Engineer: Which surface of the target does this nanobody cover? The target is a DUF5666 domain-containing protein from Limisphaerales.

Target sequence: MAATAIMLGATMVQGAAAPSQNTVPPPAAKTSKRNPPFVGVVQKVDITKGTLTLNGKDGGRVFYVTSESRITKNGQPAKLTDAKVGEEAAGTFKDEDGKRYAVTLRLGPKPEPNPATK

Starting nanobody: QVQLQESGGGLVQPGGSLRLSCAASGSGLSLLVMGWYRQAPGKQRELVAAILSGGTTSYADSVKGRFTISRDNAKNTVYLQMNSLKPEDTAVYYCTAVDEETGRLYWGQGTQVTVSS

The two are predicted to dock like this:
Amino acid sequence: MAATAIMLGATMVQGAAAPSQNTVPPPAAKTSKRNPPFVGVVQKVDITKGTLTLNGKDGGRVFYVTSESRITKNGQPAKLTDAKVGEEAAGTFKDEDGKRYAVTLRLGPKPEPNPATK
Amino acid sequence: QVQLQESGGGLVQPGGSLRLSCAASGSGLSLLVMGWYRQAPGKQRELVAAILSGGTTSYADSVKGRFTISRDNAKNTVYLQMNSLKPEDTAVYYCTAVDEETGRLYWGQGTQVTVSS
């Protein structure tokens, strides 16, 4: 078995040293196991069962919200009782025993860094 | 893409009424949710009211009993009837819509409501 490596002269792309911006590129896509994300619109809130139902097939996607769930609204700590039907909700969850448990939960749209700066 | 255009804002005295309208346009519209947010100076946007395509409604506690949301699905238009207006209702009111297929949330340009003597 003859392995032939053909090495063309490596033309190194020199960075023109044009730091055109302050933005940091997003990190490389992560392939490690971690809590999968979710996003949707609140269809139902059940305070007694501690659940949030987002849009989806077959009556929606049910997420259990517990005292360990990190809930925010407008960038501030919040409770499940702050959820409103018709509002966006997003976060991360884990599956345990066939149930989805919210690990993080943002109620409403992403907060603006400087509200009403327009 | 979905384009939203609000109308009906303005200046009104406390205790007065206004009716906001918002028409959605775009190809192939199927809107799961239409609604209204508002933003007062220096504050975050807050949900005022939402109505799902099936007619289910949701209101902020501060507007219950005073505001009524409705929609005309054939015209892809949502309305907000605002009665018994208070100075604290002063804000820019934004129409919102959620596309049924993608779940994407769209925002209008906003209409100013000012409640002042």

Analyst: It covers strands and loops around target Val41, Asn55 and Lys84 to Glu87, and its framework reaches the target loop from Pro109 to Glu112. Numbering is sequential along each chain, with no antibody scheme. All the structures and outcomes here come from a structural model, so they are plausible predictions that no measurement has confirmed.

Engineer: The first step is p.Leu29Val, in the binder's CDR1. How does it fare?

Analyst: It ranks about level with the start, which remains the running best. Neither leucine nor the shorter valine makes lasting contact with the target.

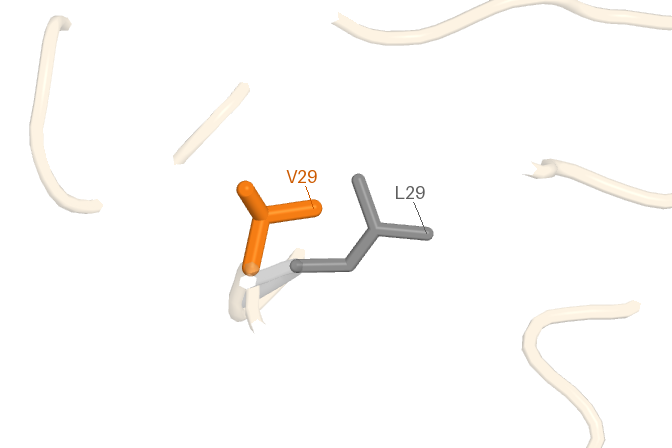
Binder mutation p.Leu29Val, with the old side chain gray and the new one orange; target residues, blue in other close-ups, are too distant to appear. Only one of the repeated predictions is pictured each time, with dashes for its possible hydrogen bonds; only those that persist from model to model count as bonds in the text.

Engineer: What about p.Thr56Tyr with p.Ser58Thr, both in CDR2?

Analyst: The pair ranks far lower. Binder Thr56 only grazes target Val85, while binder Ser58 rests against that valine and hydrogen-bonds to its backbone. The variant has no reliable predicted placement, so its contacts are unknown and I can't blame either mutation yet.

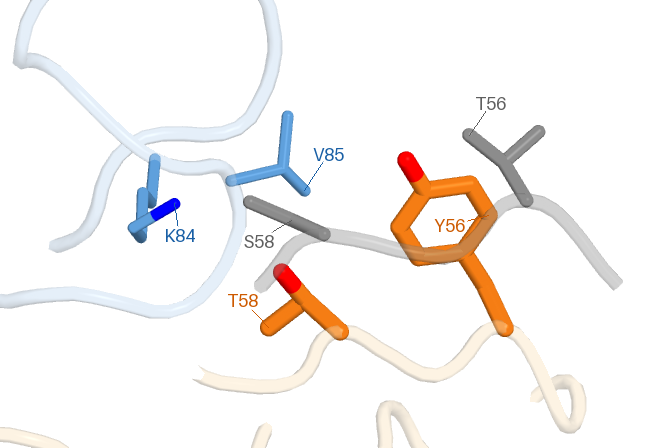
Mutations p.Thr56Tyr and p.Ser58Thr, with target Lys84 and Val85.

Engineer: And p.Leu52Gln with p.Ser58Gly, also in CDR2?

Analyst: That scores far below the start. Binder Leu52 and Ser58 both lie against target Val85, and with both replaced the model cannot settle on a pose. Glutamine is more polar than leucine, and glycine has no side chain, so either could weaken that patch.

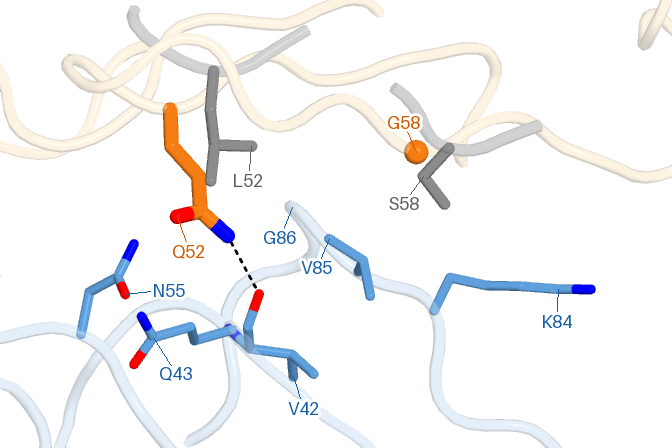
Mutations p.Leu52Gln and p.Ser58Gly, with target Gln43, Val85, Gly86 and their neighbours.

Engineer: What does p.Ser58Thr do alone?

Analyst: It is predicted to bind far worse, again with an uncertain pose. Threonine keeps a hydroxyl but adds a branching methyl group. I infer that there is little spare room where the serine meets the backbone of target Val85.

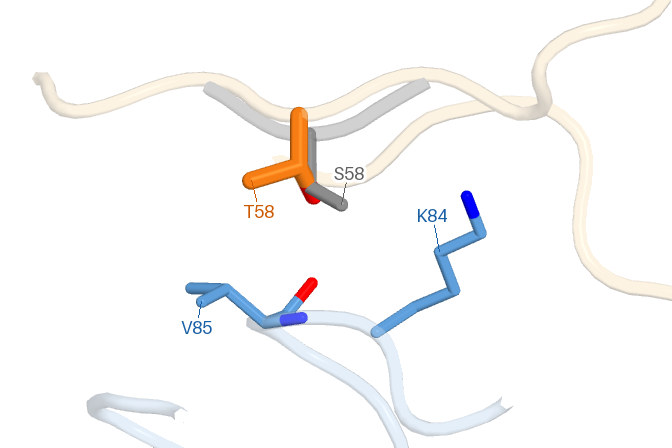
Mutation p.Ser58Thr, with target Lys84 and Val85.

Engineer: The next step combines p.Ser58Tyr with p.Leu105Asn, in CDR3.

Analyst: It ranks far worse and yields no dependable pose. Binder Leu105 only brushes target Glu88 beforehand, so I suspect the large ring replacing serine beside target Val85, though this step doesn't separate the two.

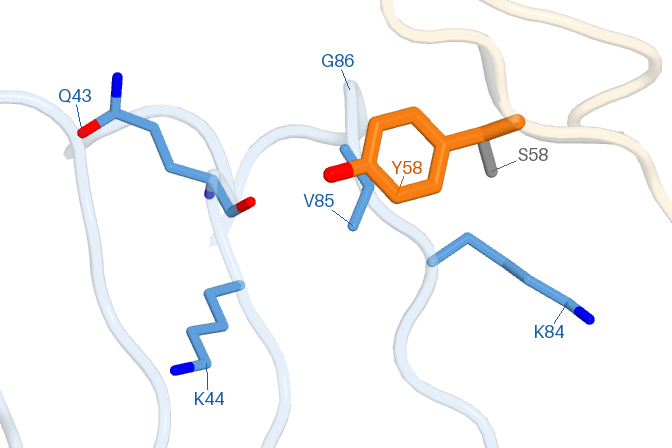
Mutation p.Ser58Tyr, with target Gln43, Lys44 and Lys84 to Gly86.

Engineer: How about p.Asp99Pro, in CDR3?

Analyst: This ranks higher and becomes the running best. Neither residue holds a contact with the target, so contacts don't explain the gain. Proline restricts the backbone and might steady the loop in a useful shape.

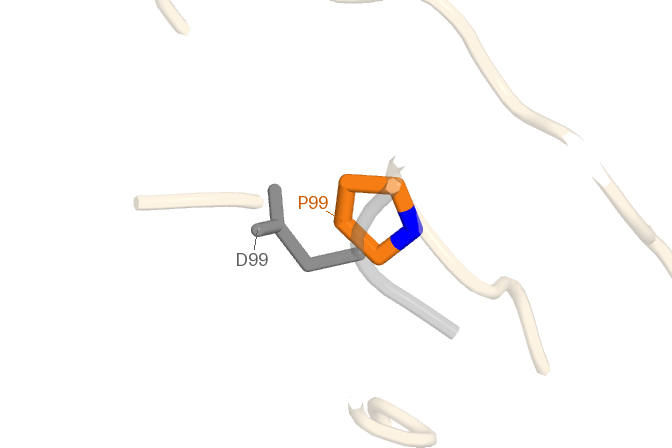
Mutation p.Asp99Pro, with no target residue near enough to draw.

Engineer: With Pro99 carried forward in the binder, what does p.Leu32Asn do in CDR1?

Analyst: The ranking is about the same, so leucine stays. Packing against target Asn55 gives way to a hydrogen bond with the same residue, apparently an even trade.

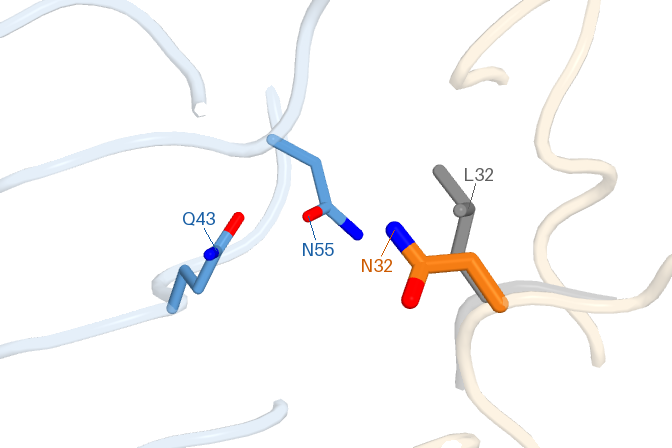
Mutation p.Leu32Asn, with target Gln43 and Asn55.

Engineer: And p.Leu32Ser together with p.Ser58Lys?

Analyst: That design is far less likely to bind, by the model. The old side chains touch target Asn55 and Val85 respectively, but the new pose is too uncertain to show what their replacements do.

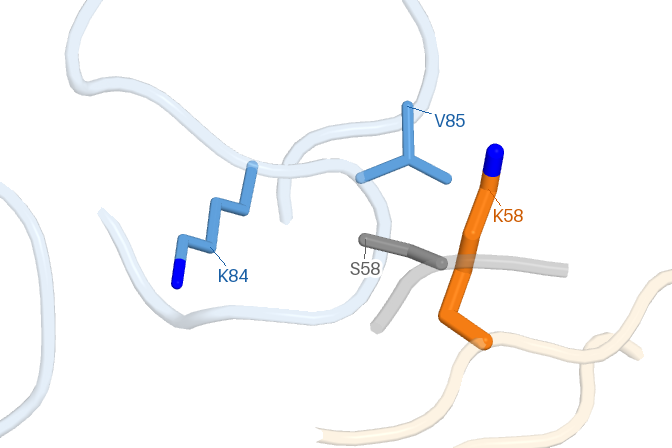
Mutation p.Ser58Lys from the pair, with target Lys84 and Val85.

Engineer: What happens with just p.Ser58Lys?

Analyst: It also scores far below the running best, without a trustworthy pose, so the lysine suffices for a large drop. A long, charged side chain probably cannot reproduce serine's close fit against the backbone of target Val85.

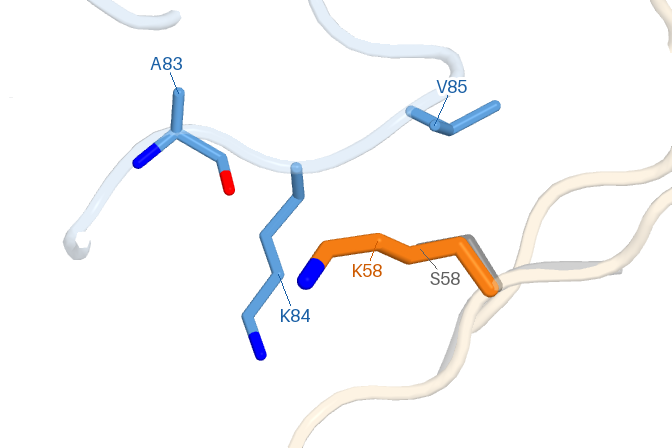
Mutation p.Ser58Lys, with target Ala83, Lys84 and Val85.

Engineer: Next comes p.Ser58Arg with p.Val98Trp, in CDR3.

Analyst: Together they rank far lower, and the model cannot place the binder with confidence. Arginine replaces the serine bonded to target Val85, while tryptophan adds bulk where binder Val98 meets target Val41. Crowding at either site is possible, and the tryptophan's own effect is unknown.

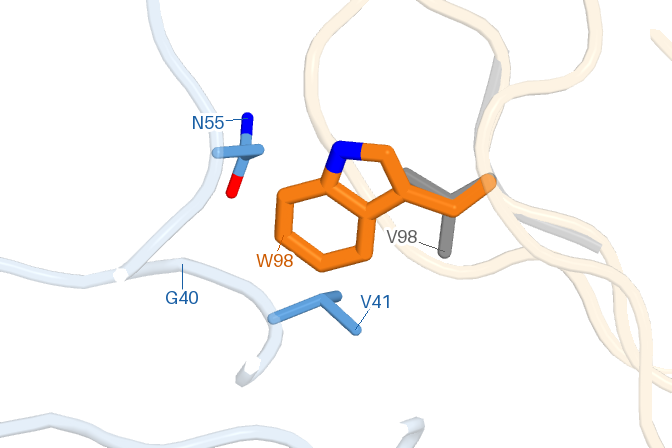
Mutation p.Val98Trp, with target Gly40, Val41 and Asn55.

Engineer: What about p.Ala50Phe and p.Ser58Leu, in CDR2?

Analyst: They are predicted to bind far worse. In the running best, binder Ala50 lightly touches target Val85 and Gly86. Both mutations add bulk near that stretch, and leucine lacks serine's hydroxyl, but with no reliable pose these are only possible causes.

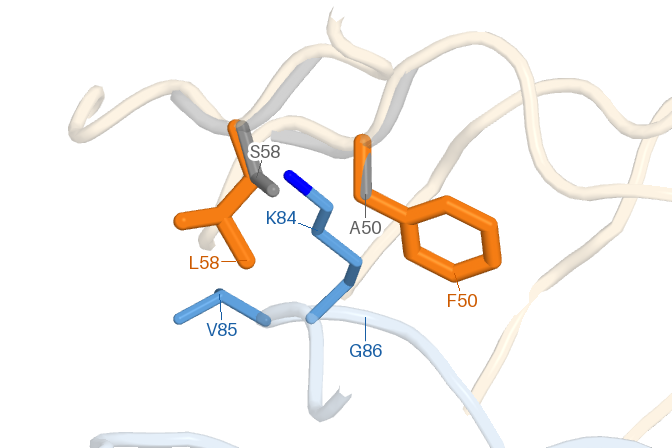
Mutations p.Ala50Phe and p.Ser58Leu, with target Lys84, Val85 and Gly86.

Engineer: How does p.Gly103Ser, in CDR3, compare?

Analyst: It ranks roughly level and isn't kept. The glycine skims target Val41 and Asn55, whereas serine hydrogen-bonds to Asn55. A new bond may gain little when both partners must give up bonds to water.

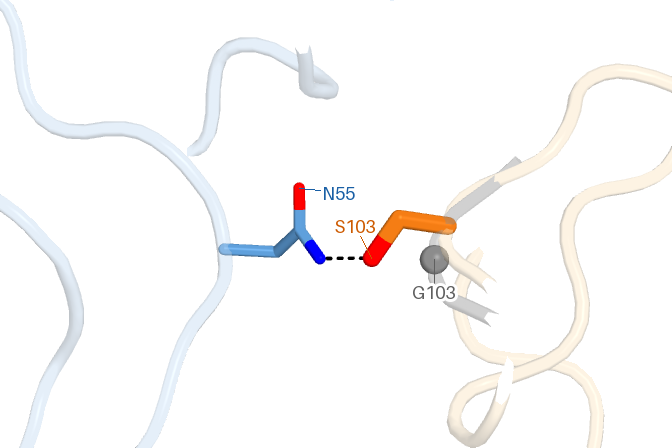
Mutation p.Gly103Ser, with target Asn55.

Engineer: Back in CDR1, what about p.Leu32Arg?

Analyst: It ranks worse. Leucine lies against target Asn55, but arginine instead contacts and hydrogen-bonds to target Gln43. Elsewhere, binder Tyr37 gains a bond to the backbone of target Glu88 and binder Leu105 meets target Val41, while binder Trp107 loses target Pro109. The gains seemingly don't repay the losses.

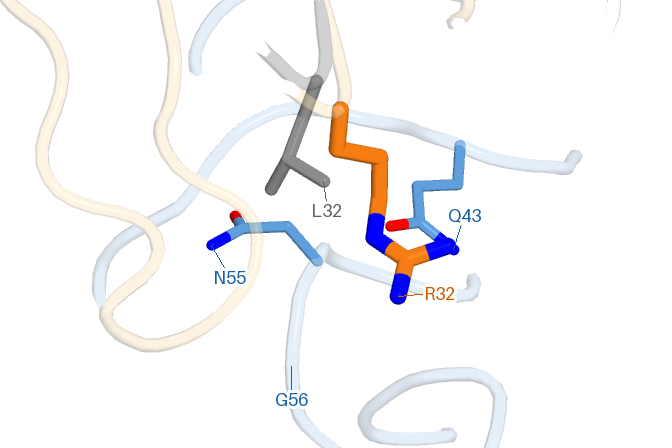
Mutation p.Leu32Arg, with target Gln43, Asn55 and Gly56.

Engineer: The next step pairs p.Leu52Phe with p.Gly103Asp.

Analyst: It scores above the running best, and both mutations join Pro99 in the binder. Where leucine covers target Val85, the broader phenylalanine ring also reaches target Gln43 and Gly86. Aspartate replaces glycine's faint contacts with packing against target Val39, a hydrogen bond to target Asn55 and a salt bridge to target Arg61.

In the framework, binder Tyr37 gains a bond to the backbone of target Glu88, and binder Leu47 trades target Lys84 for Gly86. Either mutation could be helping, and this step can't divide the credit.

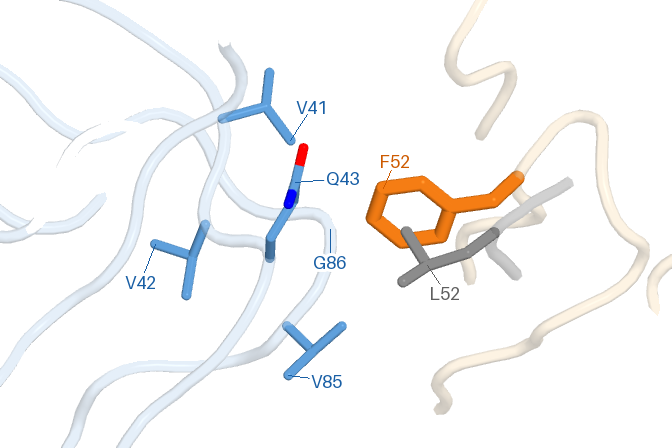
Mutation p.Leu52Phe, with target Val41 to Gln43, Val85 and Gly86.

Engineer: On that background, what does p.Leu32Glu do?

Analyst: It ranks better and is carried forward. Glutamate keeps leucine's packing against target Asn55 and adds hydrogen bonds to that residue and the backbone of target Gly56, although binder Val98 loses target Val41. Its reach and hydrogen-bond acceptors may suit this loop, where the shorter asparagine bonds only to Asn55 and arginine turns elsewhere. Those two sit in an earlier background, however, so the comparison is imperfect.

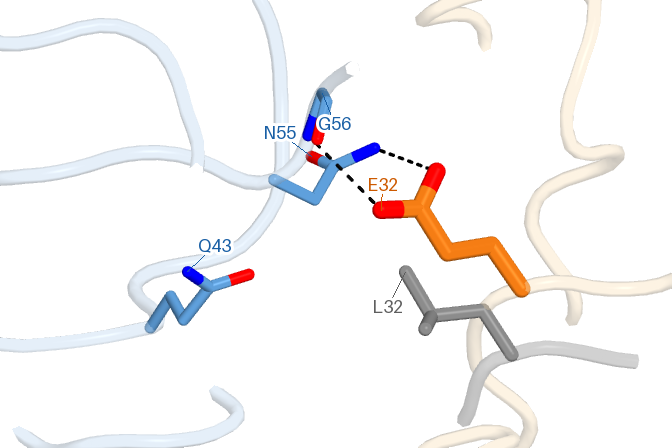
Mutation p.Leu32Glu, with target Gln43, Asn55 and Gly56.

Engineer: And p.Phe52Leu, restoring the original CDR2 residue?

Analyst: That ranks far lower, so phenylalanine stays. Its ring here spans target Val41, Gln43, Val85 and Gly86, while leucine reaches only Val85. Binder Glu32 switches a hydrogen bond from target Asn55 to Gln43, and binder Arg45 loses its bond to the backbone of target Lys110. Binder Val98 regains target Val41 and the backbone of binder Thr102 bonds to target Asn55, without making up the difference. This step isolates the ring's value in this background, which probably comes from bridging two stretches of the target.

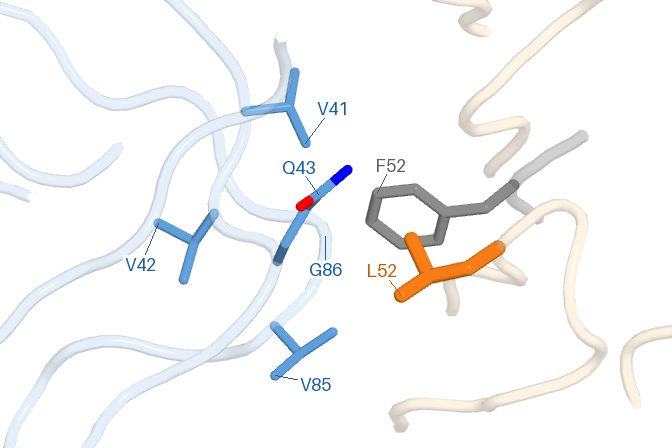
Mutation p.Phe52Leu, with target Val41 to Gln43, Val85 and Gly86.

Engineer: Which design is best overall?

Analyst: The one carrying p.Leu32Glu, p.Leu52Phe, p.Asp99Pro and p.Gly103Asp. It ranks far higher than the start, and its interface is confidently predicted.

Final sequence: QVQLQESGGGLVQPGGSLRLSCAASGSGLSLEVMGWYRQAPGKQRELVAAIFSGGTTSYADSVKGRFTISRDNAKNTVYLQMNSLKPEDTAVYYCTAVPEETDRLYWGQGTQVTVSS

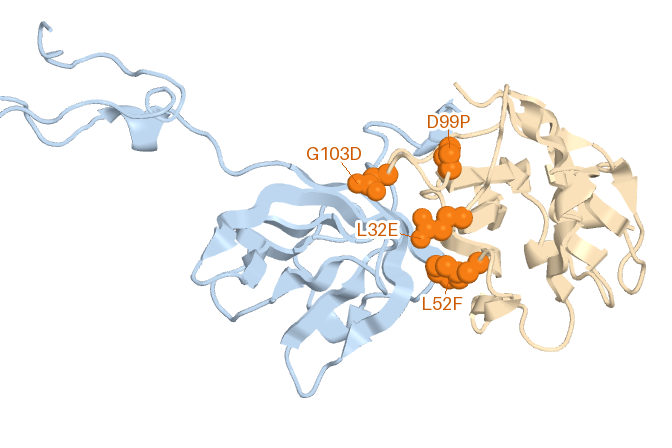
The whole final complex, with the target pale blue, the binder pale orange and the side chains that differ from the start as orange spheres.

Engineer: So what does this target want from a binder?

Analyst: Around target Val85, the predictions favor a small serine at binder position 58 to bond with the backbone, and an aromatic ring at 52 that extends to target Val41 and Gln43. They favor glutamate at binder position 32, facing target Asn55 and Gly56, and proline at 99, perhaps for loop shape. Binder Asp103 complements the positive charge of target Arg61, though its separate contribution is untested.

The unchanged framework carries much of the remaining interface. Binder Tyr37, Arg45 and Trp107 gather around target Pro109, binder Gln39 and Gln44 bond to target Glu112, and binder Asp61 pairs with target Lys84.

In the binder, the predictions argue against arginine at 32, a return to leucine at 52 and replacing Ser58. Every design without that serine ranks far lower, even when the only change is to threonine.